The target was glutathione S-transferase from Psychrobacter sp. JCM 18900.

Target sequence: MATHAVFEELGASYEMIEIDLSKNMQKSAGYLAINPNGKVPTLVHKGQVVYESAAILMYVLDQQPESGLAPNIGCPKRGVYYQYLFWMSSTLQEAANHWAHPEQYISDEHNLQQVKDKANDVLTHCWDIIEKGLASHGPWLLGDQLSGLIFIYL

Starting minibinder sequence: SLPRMVLYAKAAEAAYDVIFKNKNLTKEEVRQAFANIYEEVKEKFKDELTKKDEERLKERAERMADSLYKYISQ

Predicted structure:
């Protein structure tokens, strides 16, 4: 997990929950007791359980503000940082899920390709938005300085 | 759209490696790493890319490299 590796490199004390996805262990009763969504990643830090990759990334980067990988609270770019985190985790991620796993979104297997095609239209639009933003303010999502946004899907 | 997605994903991975595993790269070494990424994407999608697309991808990779070097050299 990229988020786990970021904690390791920054010297933070935390536990990323590691499970074997090839054995569908994310759906086990033990894991579901920790993350009821049955998905990865999940972070445990100082007795707090946090799931959702964007939430985990925000939490991790806020533990180490000196890294400069997230805009400080109160900085104008902090709002744009939130915008990308939530937009990437909702609009972009859901389109990617529909494209990759259309069977999870429609019962009629004769229509799986239609789900993928519509998802691809959304992904194309999302890419155009990202590309225009990068062209105007790039080369990274928040401009000239790197941010932890690059790690959200690693 | 897929070539640009792959470029960004490879760039993010390279940026992670540089930031957390080897910050001692020279400017030219960082530029070469991103030039290599550009060449991989160009080759993978050569039947889909116009010359203008290639130029845009190359320029983006170069800017990503320069920005990453600025971050690690501060």
């Amino acid at each position: 997990m990229a988020t786990h590796a970021v904690f390791e490199e920054l010297g933070a004390s935390y536990e990323m929950i590691e499970i074997d996805l090839s054995k569908n262990m994310q759906k086990s009763a033990g894991y579901l007791a920790i993350n009821p969504n049955g998905k990865v990643p999940t972070l445990v830090h100082k007795g707090q359980v946090v799931y959702e990759s964007a939430a985990i990334l925000m939490y991790v980067l806020d533990q180490q503000p000196e890294s400069g990988l997230a805009p400080n609270i109160g900085c104008p770019k902090r709002g744009v940082y939130y915008q990308y985190l939530f937009w990437m985790s909702s609009t972009l991620q859901e389109a990617a899920n529909h494209w990759a796993h259309p069977e999870q979104y429609i019962s009629d297997e004769h229509n799986l390709q239609q789900v993928k095609d519509k998802a691809n239209d959304v992904l194309t639009h999302c890419w155009d938005i990202i590309e225009k933003g990068l062209a105007s303010h790039g080369p990274w999502l928040l401009g000239d300085q790197l941010s932890g946004l690059i790690f959200i899907y690693l | 759209s897929l070539p640009r997605m792959v470029l960004y994903a490879k760039a993010a991975e390279a940026a992670y490696d540089v930031i957390f595993k080897n910050k001692n790269l020279t400017k030219e070494e960082v530029r070469q790493a991103f030039a290599n990424i550009y060449e991989e994407v160009k080759e993978k999608f050569k039947d889909e890319l116009t010359k203008k697309d290639e130029e845009r991808l190359k320029e983006r990779a170069e800017r990503m490299a320069d920005s990453l070097y600025k971050y690690i050299s501060q």

All structures and binding effects described here were predicted by a model, and none was measured experimentally.

The first mutant made three edits to the starting binder, which served as the template: p.Arg4Tyr, p.Tyr8Ser and p.Phe20Ile, all in helix 1. Arg4 had rested against target Trp127 and Glu131, Tyr8 against target Leu141, and Phe20 against target Val6, Glu9, Leu10 and Phe151. The combination was computed to be unfavorable. It could not be placed reliably on the target, perhaps because two aromatic contacts had been given up at once.

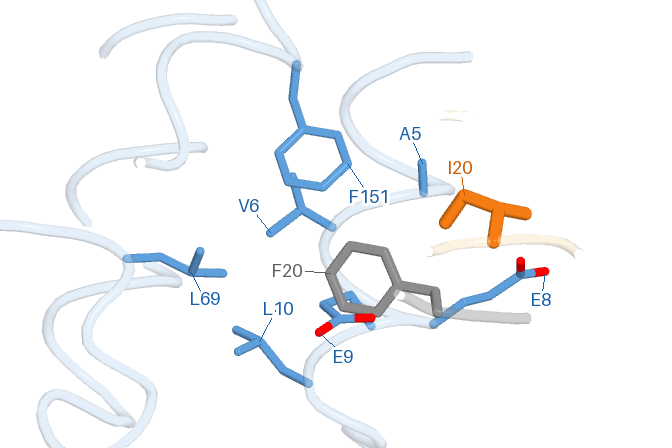
The p.Phe20Ile edit near target Val6, Glu9, Leu10 and Phe151, with the old side chain gray, the new one orange and target residues blue. These views use one predicted model apiece and draw its polar contacts as dashes; a bond that most other predictions lack is treated as absent in the text.

In helix 3, p.Arg63Lys, p.Met64Arg and p.Tyr71Leu came together. Arg63 had touched target Pro139 and Met64 target Trp140, while Tyr71 lay on target Leu69 and Leu146 and hydrogen-bonded to the backbone of target Ser67. By the model, this mutant was much less likely to bind. No dependable pose emerged. A charge beside the tryptophan or the loss of the tyrosine ring could each have been costly.

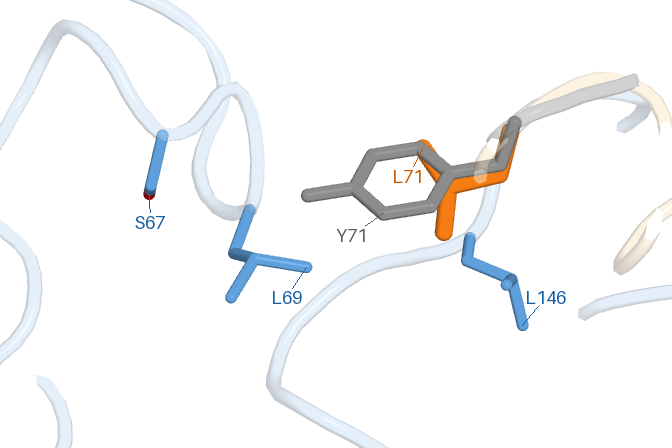
The p.Tyr71Leu edit, overlaid on the template's pose, with target Ser67, Leu69 and Leu146.

The next mutant combined p.Arg4Gln, p.Leu68His and p.Gln74Lys. Arg4 had contacted target Trp127 and Glu131, Leu68 in helix 3 had met target Leu146, and the terminal Gln74 had no consistent partner. The set was computed to be strongly unfavorable. Its contacts were uncertain, but polar histidine plausibly suited the target leucine poorly, and glutamine removed a positive charge near the glutamate.

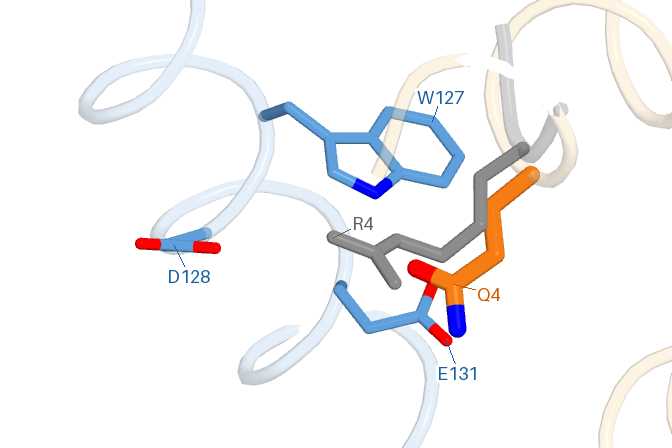
The p.Arg4Gln edit, overlaid on the template's pose, with target Trp127, Asp128 and Glu131.

With p.Tyr8Phe and p.Arg60Thr, the edits fell on the ring touching target Leu141 and on a helix 3 arginine salt-bridged to target Glu131. Predicted binding was essentially unchanged, and the template was kept. Phe8 sat among target Leu134, Trp140, Leu141, Ile150 and Tyr153, while Thr60 only grazed target Pro139. Neither the hydroxyl nor the salt bridge seemed essential, although opposing effects could have cancelled.

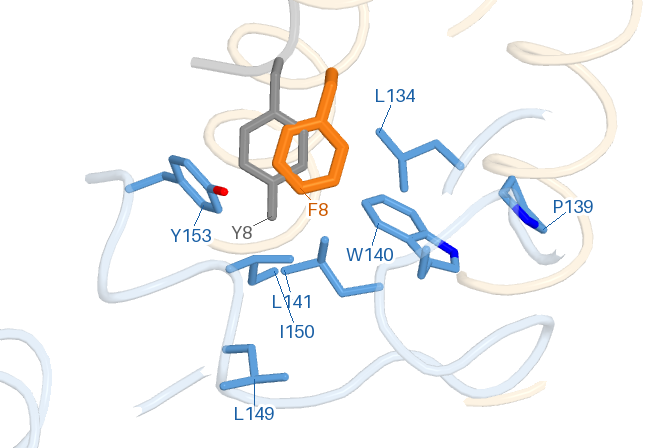
The p.Tyr8Phe edit among target Leu134, Trp140, Leu141, Ile150 and Tyr153.

Another pair, p.Arg60Glu and p.Leu68Pro, replaced the same arginine and the leucine that lay against target Leu146. The model rated this mutant less likely to bind and gave it no clear placement. Glutamate may have repelled target Glu131, and proline, which lacks a backbone amide hydrogen, may have distorted helix 3.

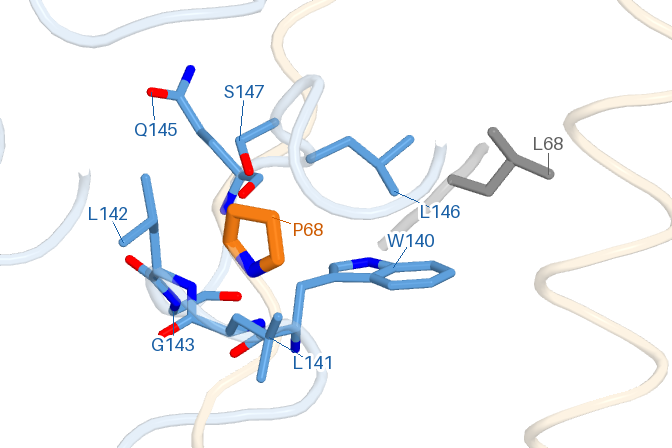
The p.Leu68Pro edit, overlaid on the template's pose, near target Trp140, Gln145 and Leu146.

Then came p.Tyr16Phe, p.Arg60Trp and p.Ser67Ile. Tyr16 in helix 1 had contacted target Ala5, Phe151 and Leu154, and Arg60 had paired with target Glu131. Binder Ser67 in helix 3 had hydrogen-bonded to target Trp140 and the backbone of target Asp144. These edits were computed to be highly unfavorable, leaving the pose unresolved. Isoleucine's inability to make serine's side-chain hydrogen bonds was one possible cause, and the bulk of tryptophan another.

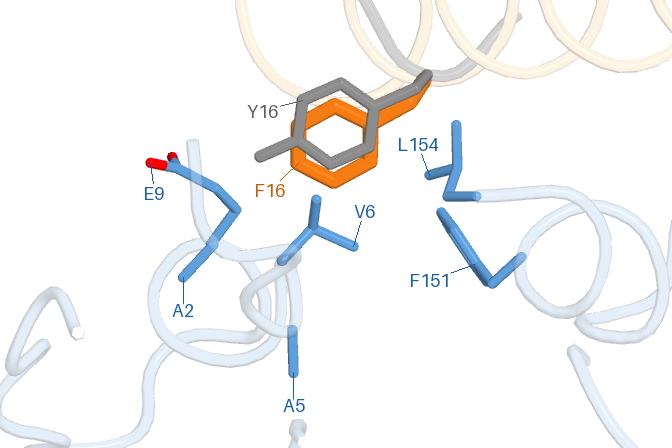
The p.Tyr16Phe edit beside target Ala5, Phe151 and Leu154.

In helix 1, p.Glu13Ile was paired with p.Phe20Tyr. Glu13 had only brushed target Leu154, whereas Phe20 occupied the patch around target Val6, Leu10 and Phe151. Binding became less likely, by the model. The new contacts could not be trusted, though an added hydroxyl might have been awkward on that largely nonpolar surface.

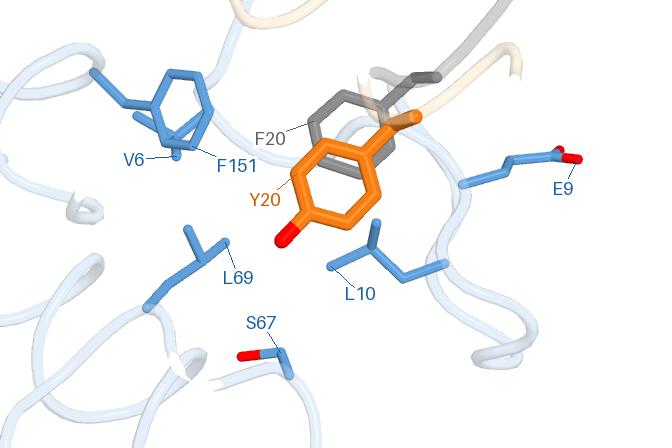
The p.Phe20Tyr edit with target Val6, Glu9, Leu10 and Phe151.

The same phenylalanine changed in p.Phe20His, accompanied by p.Arg63His at the contact with target Pro139. This pair was computed to be unfavorable and yielded no convincing complex. All three replacements of Phe20 had now appeared in poorer mutants, suggesting a preference for a nonpolar ring, although none was tested alone.

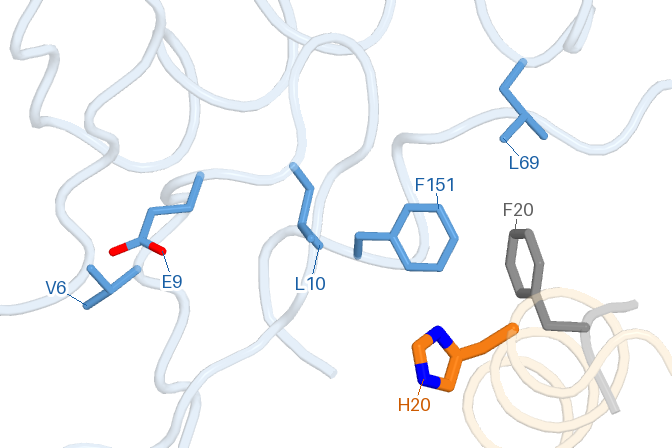
The p.Phe20His edit with target Val6, Glu9, Leu10 and Phe151.

Two lysines entered through p.Arg4Lys and p.Ser67Lys. The arginine had leaned on target Trp127 and Glu131, and the serine had bonded to target Trp140 and Asp144. The model judged binding far less likely and did not settle on an arrangement. A long, charged side chain probably fitted badly where serine had approached the target backbone, but the edit at position 4 may also have contributed.

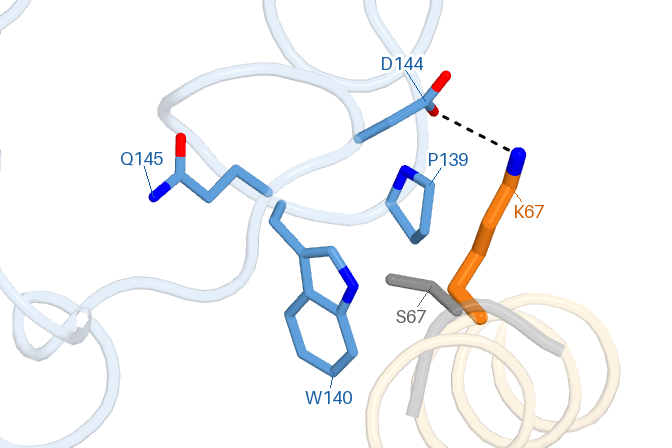
The p.Ser67Lys edit near target Pro139, Trp140, Asp144 and Gln145.

Two serines entered helix 1 through p.Val6Ser and p.Ala9Ser. Val6 had no lasting contact with the target, and Ala9 scarcely reached target Leu154. The pair was computed to be strongly favorable, and this mutant became the template. Neither serine held a target contact. Elsewhere, binder Leu2 settled against target Trp127 and Glu131, and Arg4 gained a backbone hydrogen bond to that glutamate. Phe20 left target Val6, while binder Ser67 and Tyr71 lost their hydrogen bonds to target Trp140 and Ser67, respectively. Local contacts did not explain the gain; the helix may have seated itself differently.

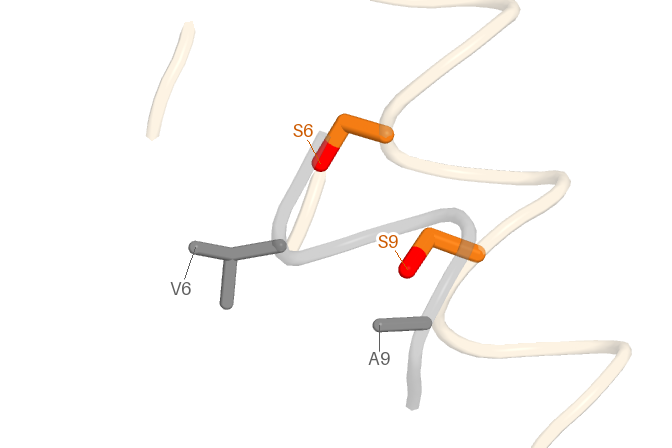
The p.Val6Ser and p.Ala9Ser edits, with no target residue near enough to draw.

On this template, p.Tyr8Phe, p.Tyr16Trp and p.Arg60Leu were combined. Tyr8 had nestled among target Leu134, Trp140, Leu141 and Leu154, and Tyr16 against target Ala5 and Phe151. Arg60 had touched target Pro139 and hydrogen-bonded to the backbone of target Leu134 and Ala135. The mutant was much less likely to bind, by the model. Phe8 stayed in the hydrophobic pocket, Trp16 met target Phe151 and Leu154, and Leu60 kept only the proline contact. Binder Ala12 also lost target Ile150. Since Phe8 and removal of Arg60 had been tolerated earlier, the larger ring at position 16 was a reasonable but unproven suspect.

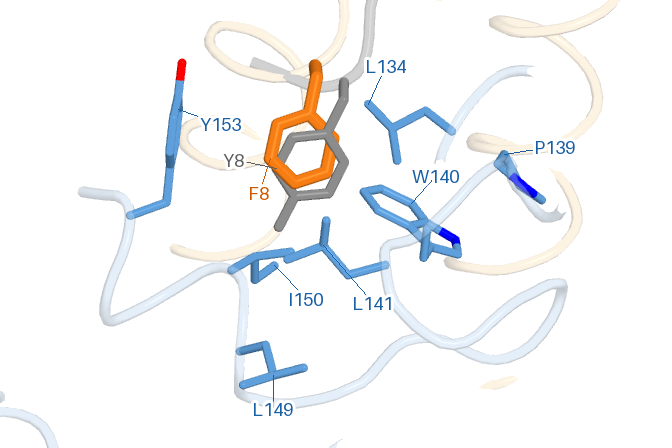
The p.Tyr8Phe edit surrounded by target Leu134, Trp140, Leu141, Ile150 and Tyr153.

The edits p.Leu2Asn and p.Tyr71Leu lay near opposite ends of the chain. Leu2 had covered target Trp127 and Glu131, while Tyr71 had contacted target Leu69 and Leu146 and hydrogen-bonded to target Glu9. Together they were computed to be very unfavorable. Asn2 hardly reached target Glu131, Leu71 touched only target Gly68, and binder Arg4 and Met5 lost their backbone hydrogen bonds to target Glu131. Both ends apparently gave up useful hydrophobic packing.

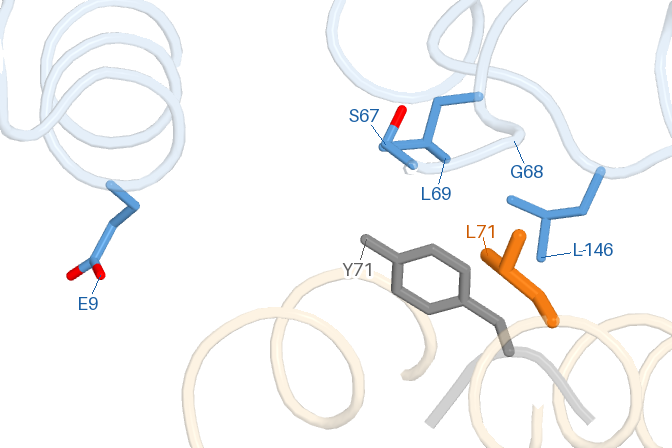
The p.Tyr71Leu edit with target Glu9, Gly68, Leu69 and Leu146.

Next, p.Ala15Val and p.Met64Ile introduced beta-branched side chains. Ala15 in helix 1 had lightly touched target Trp140, Leu146 and Ile150, and Met64 had spanned target Pro139 and Trp140. By the model, binding was far less likely. Val15 pressed against target Leu146, Ile150 and Phe151, and Ile64 retained only the tryptophan. The binder shifted, its Leu2 moving from target Trp127 and Glu131 to target Trp99. Extra bulk near the helix backbones may have forced this displacement.

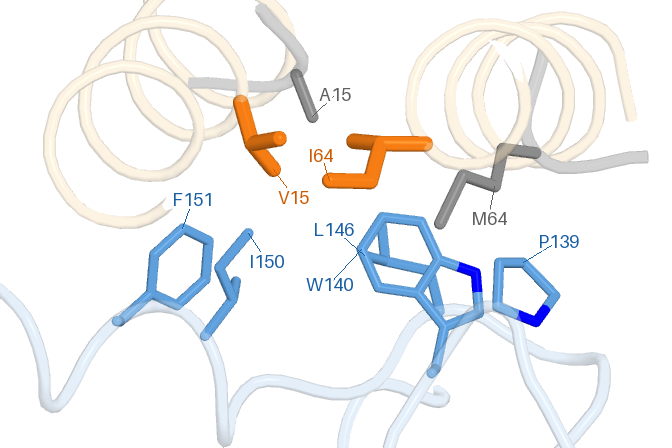
The p.Ala15Val and p.Met64Ile edits with target Pro139, Trp140, Leu146, Ile150 and Phe151.

Three basic residues were replaced in p.Lys23Ala, p.Arg60Ser and p.Arg63Val. Lys23, in a loop, had formed a salt bridge with target Glu9, and Arg63 another with target Asp144. Both arginines had touched target Pro139 and bonded to the target backbone, Arg60 at Leu134 and Ala135, and Arg63 at Gly138. The set was computed to be favorable and was carried forward as the template. Ala23 had no regular partner, Ser60 rested on target Pro139, and Val63 met target Pro139 and Asp144. The lost polar contacts were perhaps worth little, given the cost of desolvating and ordering long side chains, but no single edit could be credited.

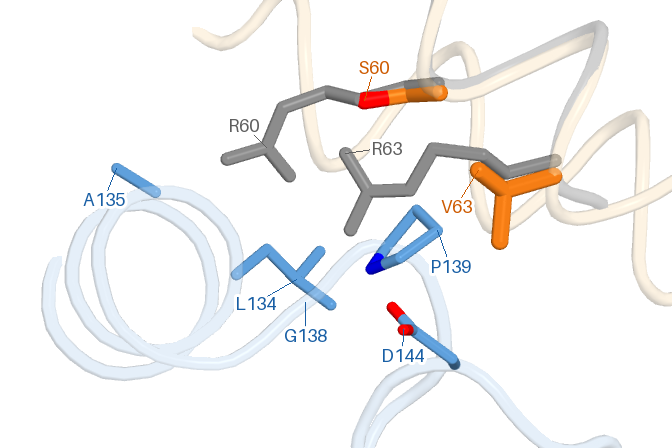
The p.Arg60Ser and p.Arg63Val edits beside target Leu134, Ala135, Gly138, Pro139 and Asp144.

The following mutant carried p.Arg4Lys and p.Tyr8Val. Arg4 had held target Glu131 through a salt bridge and a backbone hydrogen bond while lying along target Leu134 and Ala135. Tyr8 had filled the pocket by target Trp140 and Leu141. The model found this mutant much less likely to bind, with no reliable pose. Valine was probably too small for the pocket, and lysine kept arginine's charge without its flat guanidinium group.

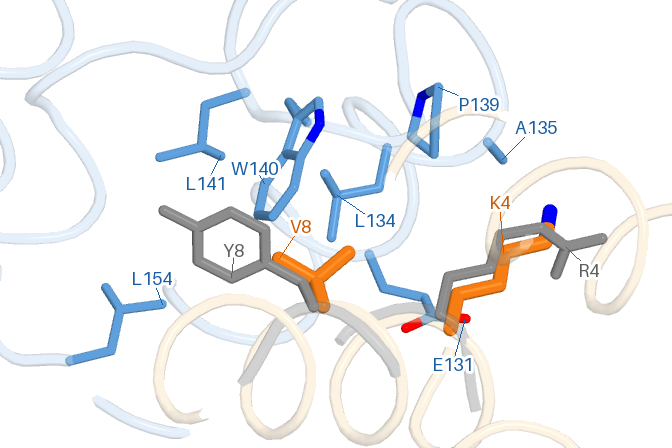
The p.Arg4Lys and p.Tyr8Val edits, overlaid on the template's pose, with target Glu131, Leu134, Trp140 and Leu141.

Helices 1 and 3 both changed with p.Ala11Arg, p.Tyr16Val and p.Ser67Leu. Ala11 had abutted target Trp140, Tyr16 had touched target Ala2, Ala5 and Phe151, and binder Ser67 had bonded to the backbone of target Asp144 and Leu146. The result was computed to be strongly unfavorable. The geometry remained uncertain, but crowding at the two small residues and loss of the ring were plausible causes.

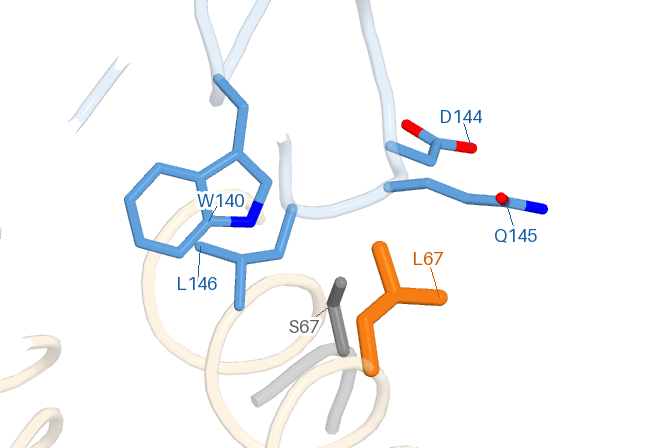
The p.Ser67Leu edit, overlaid on the template's pose, with target Trp140, Asp144, Gln145 and Leu146.

Two tyrosines were replaced in p.Tyr16Phe and p.Tyr71Ser. The first had lain against target Ala2, Ala5 and Phe151, and the second against target Leu69 and Leu146. Binding was far less likely, by the model, and no firm placement was found. Serine presumably could not cover the two leucines, although a role for the Tyr16 hydroxyl could not be excluded.

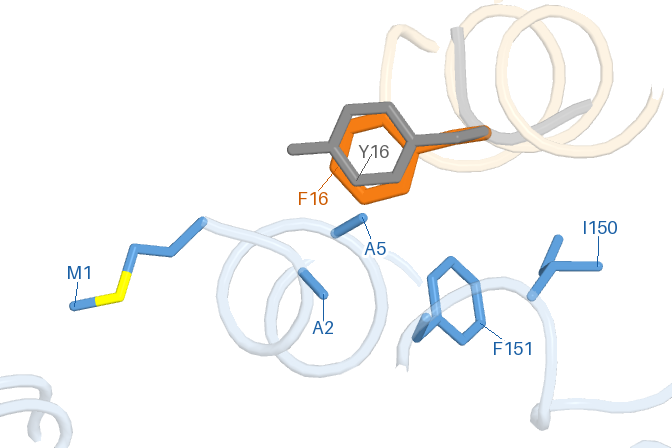
The p.Tyr16Phe edit, overlaid on the template's pose, near target Ala2, Ala5 and Phe151.

The best design therefore carried p.Val6Ser, p.Ala9Ser, p.Lys23Ala, p.Arg60Ser and p.Arg63Val. By the model, it was much more likely to bind than the starting design, and its interface was predicted with confidence.

Final sequence: SLPRMSLYSKAAEAAYDVIFKNANLTKEEVRQAFANIYEEVKEKFKDELTKKDEERLKESAEVMADSLYKYISQ

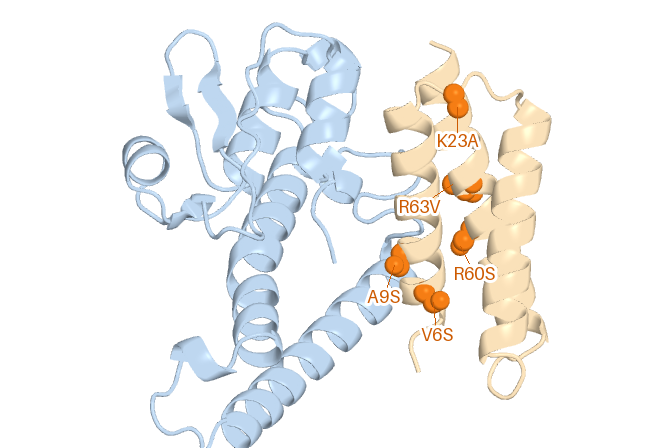
The whole final complex, with the target pale blue, the binder pale orange and side chains that differ from the start as orange spheres.

Overall, the predictions favored aromatic side chains on the target's hydrophobic patches: tyrosine, or possibly phenylalanine, at binder position 8 by target Leu134, Trp140 and Leu141, Tyr16 on target Phe151, and Tyr71 on target Leu69 and Leu146. They also favored keeping binder Leu2, Arg4 and Met5 around target Trp127 and Glu131, flexible Met64 across target Pro139 and Trp140, and nonpolar Phe20 and Leu68. Close approaches suited small residues, with alanine at binder positions 11, 12 and 15 and serine at 67 to bond to the target backbone. Serines at 6 and 9 were favored as a pair, and shorter, neutral residues at 23, 60 and 63 as a group, even at the expense of salt bridges. The predictions argued against enlarging the small contact residues, removing the rings or putting proline in helix 3, though each preference was inferred from edits made in combination.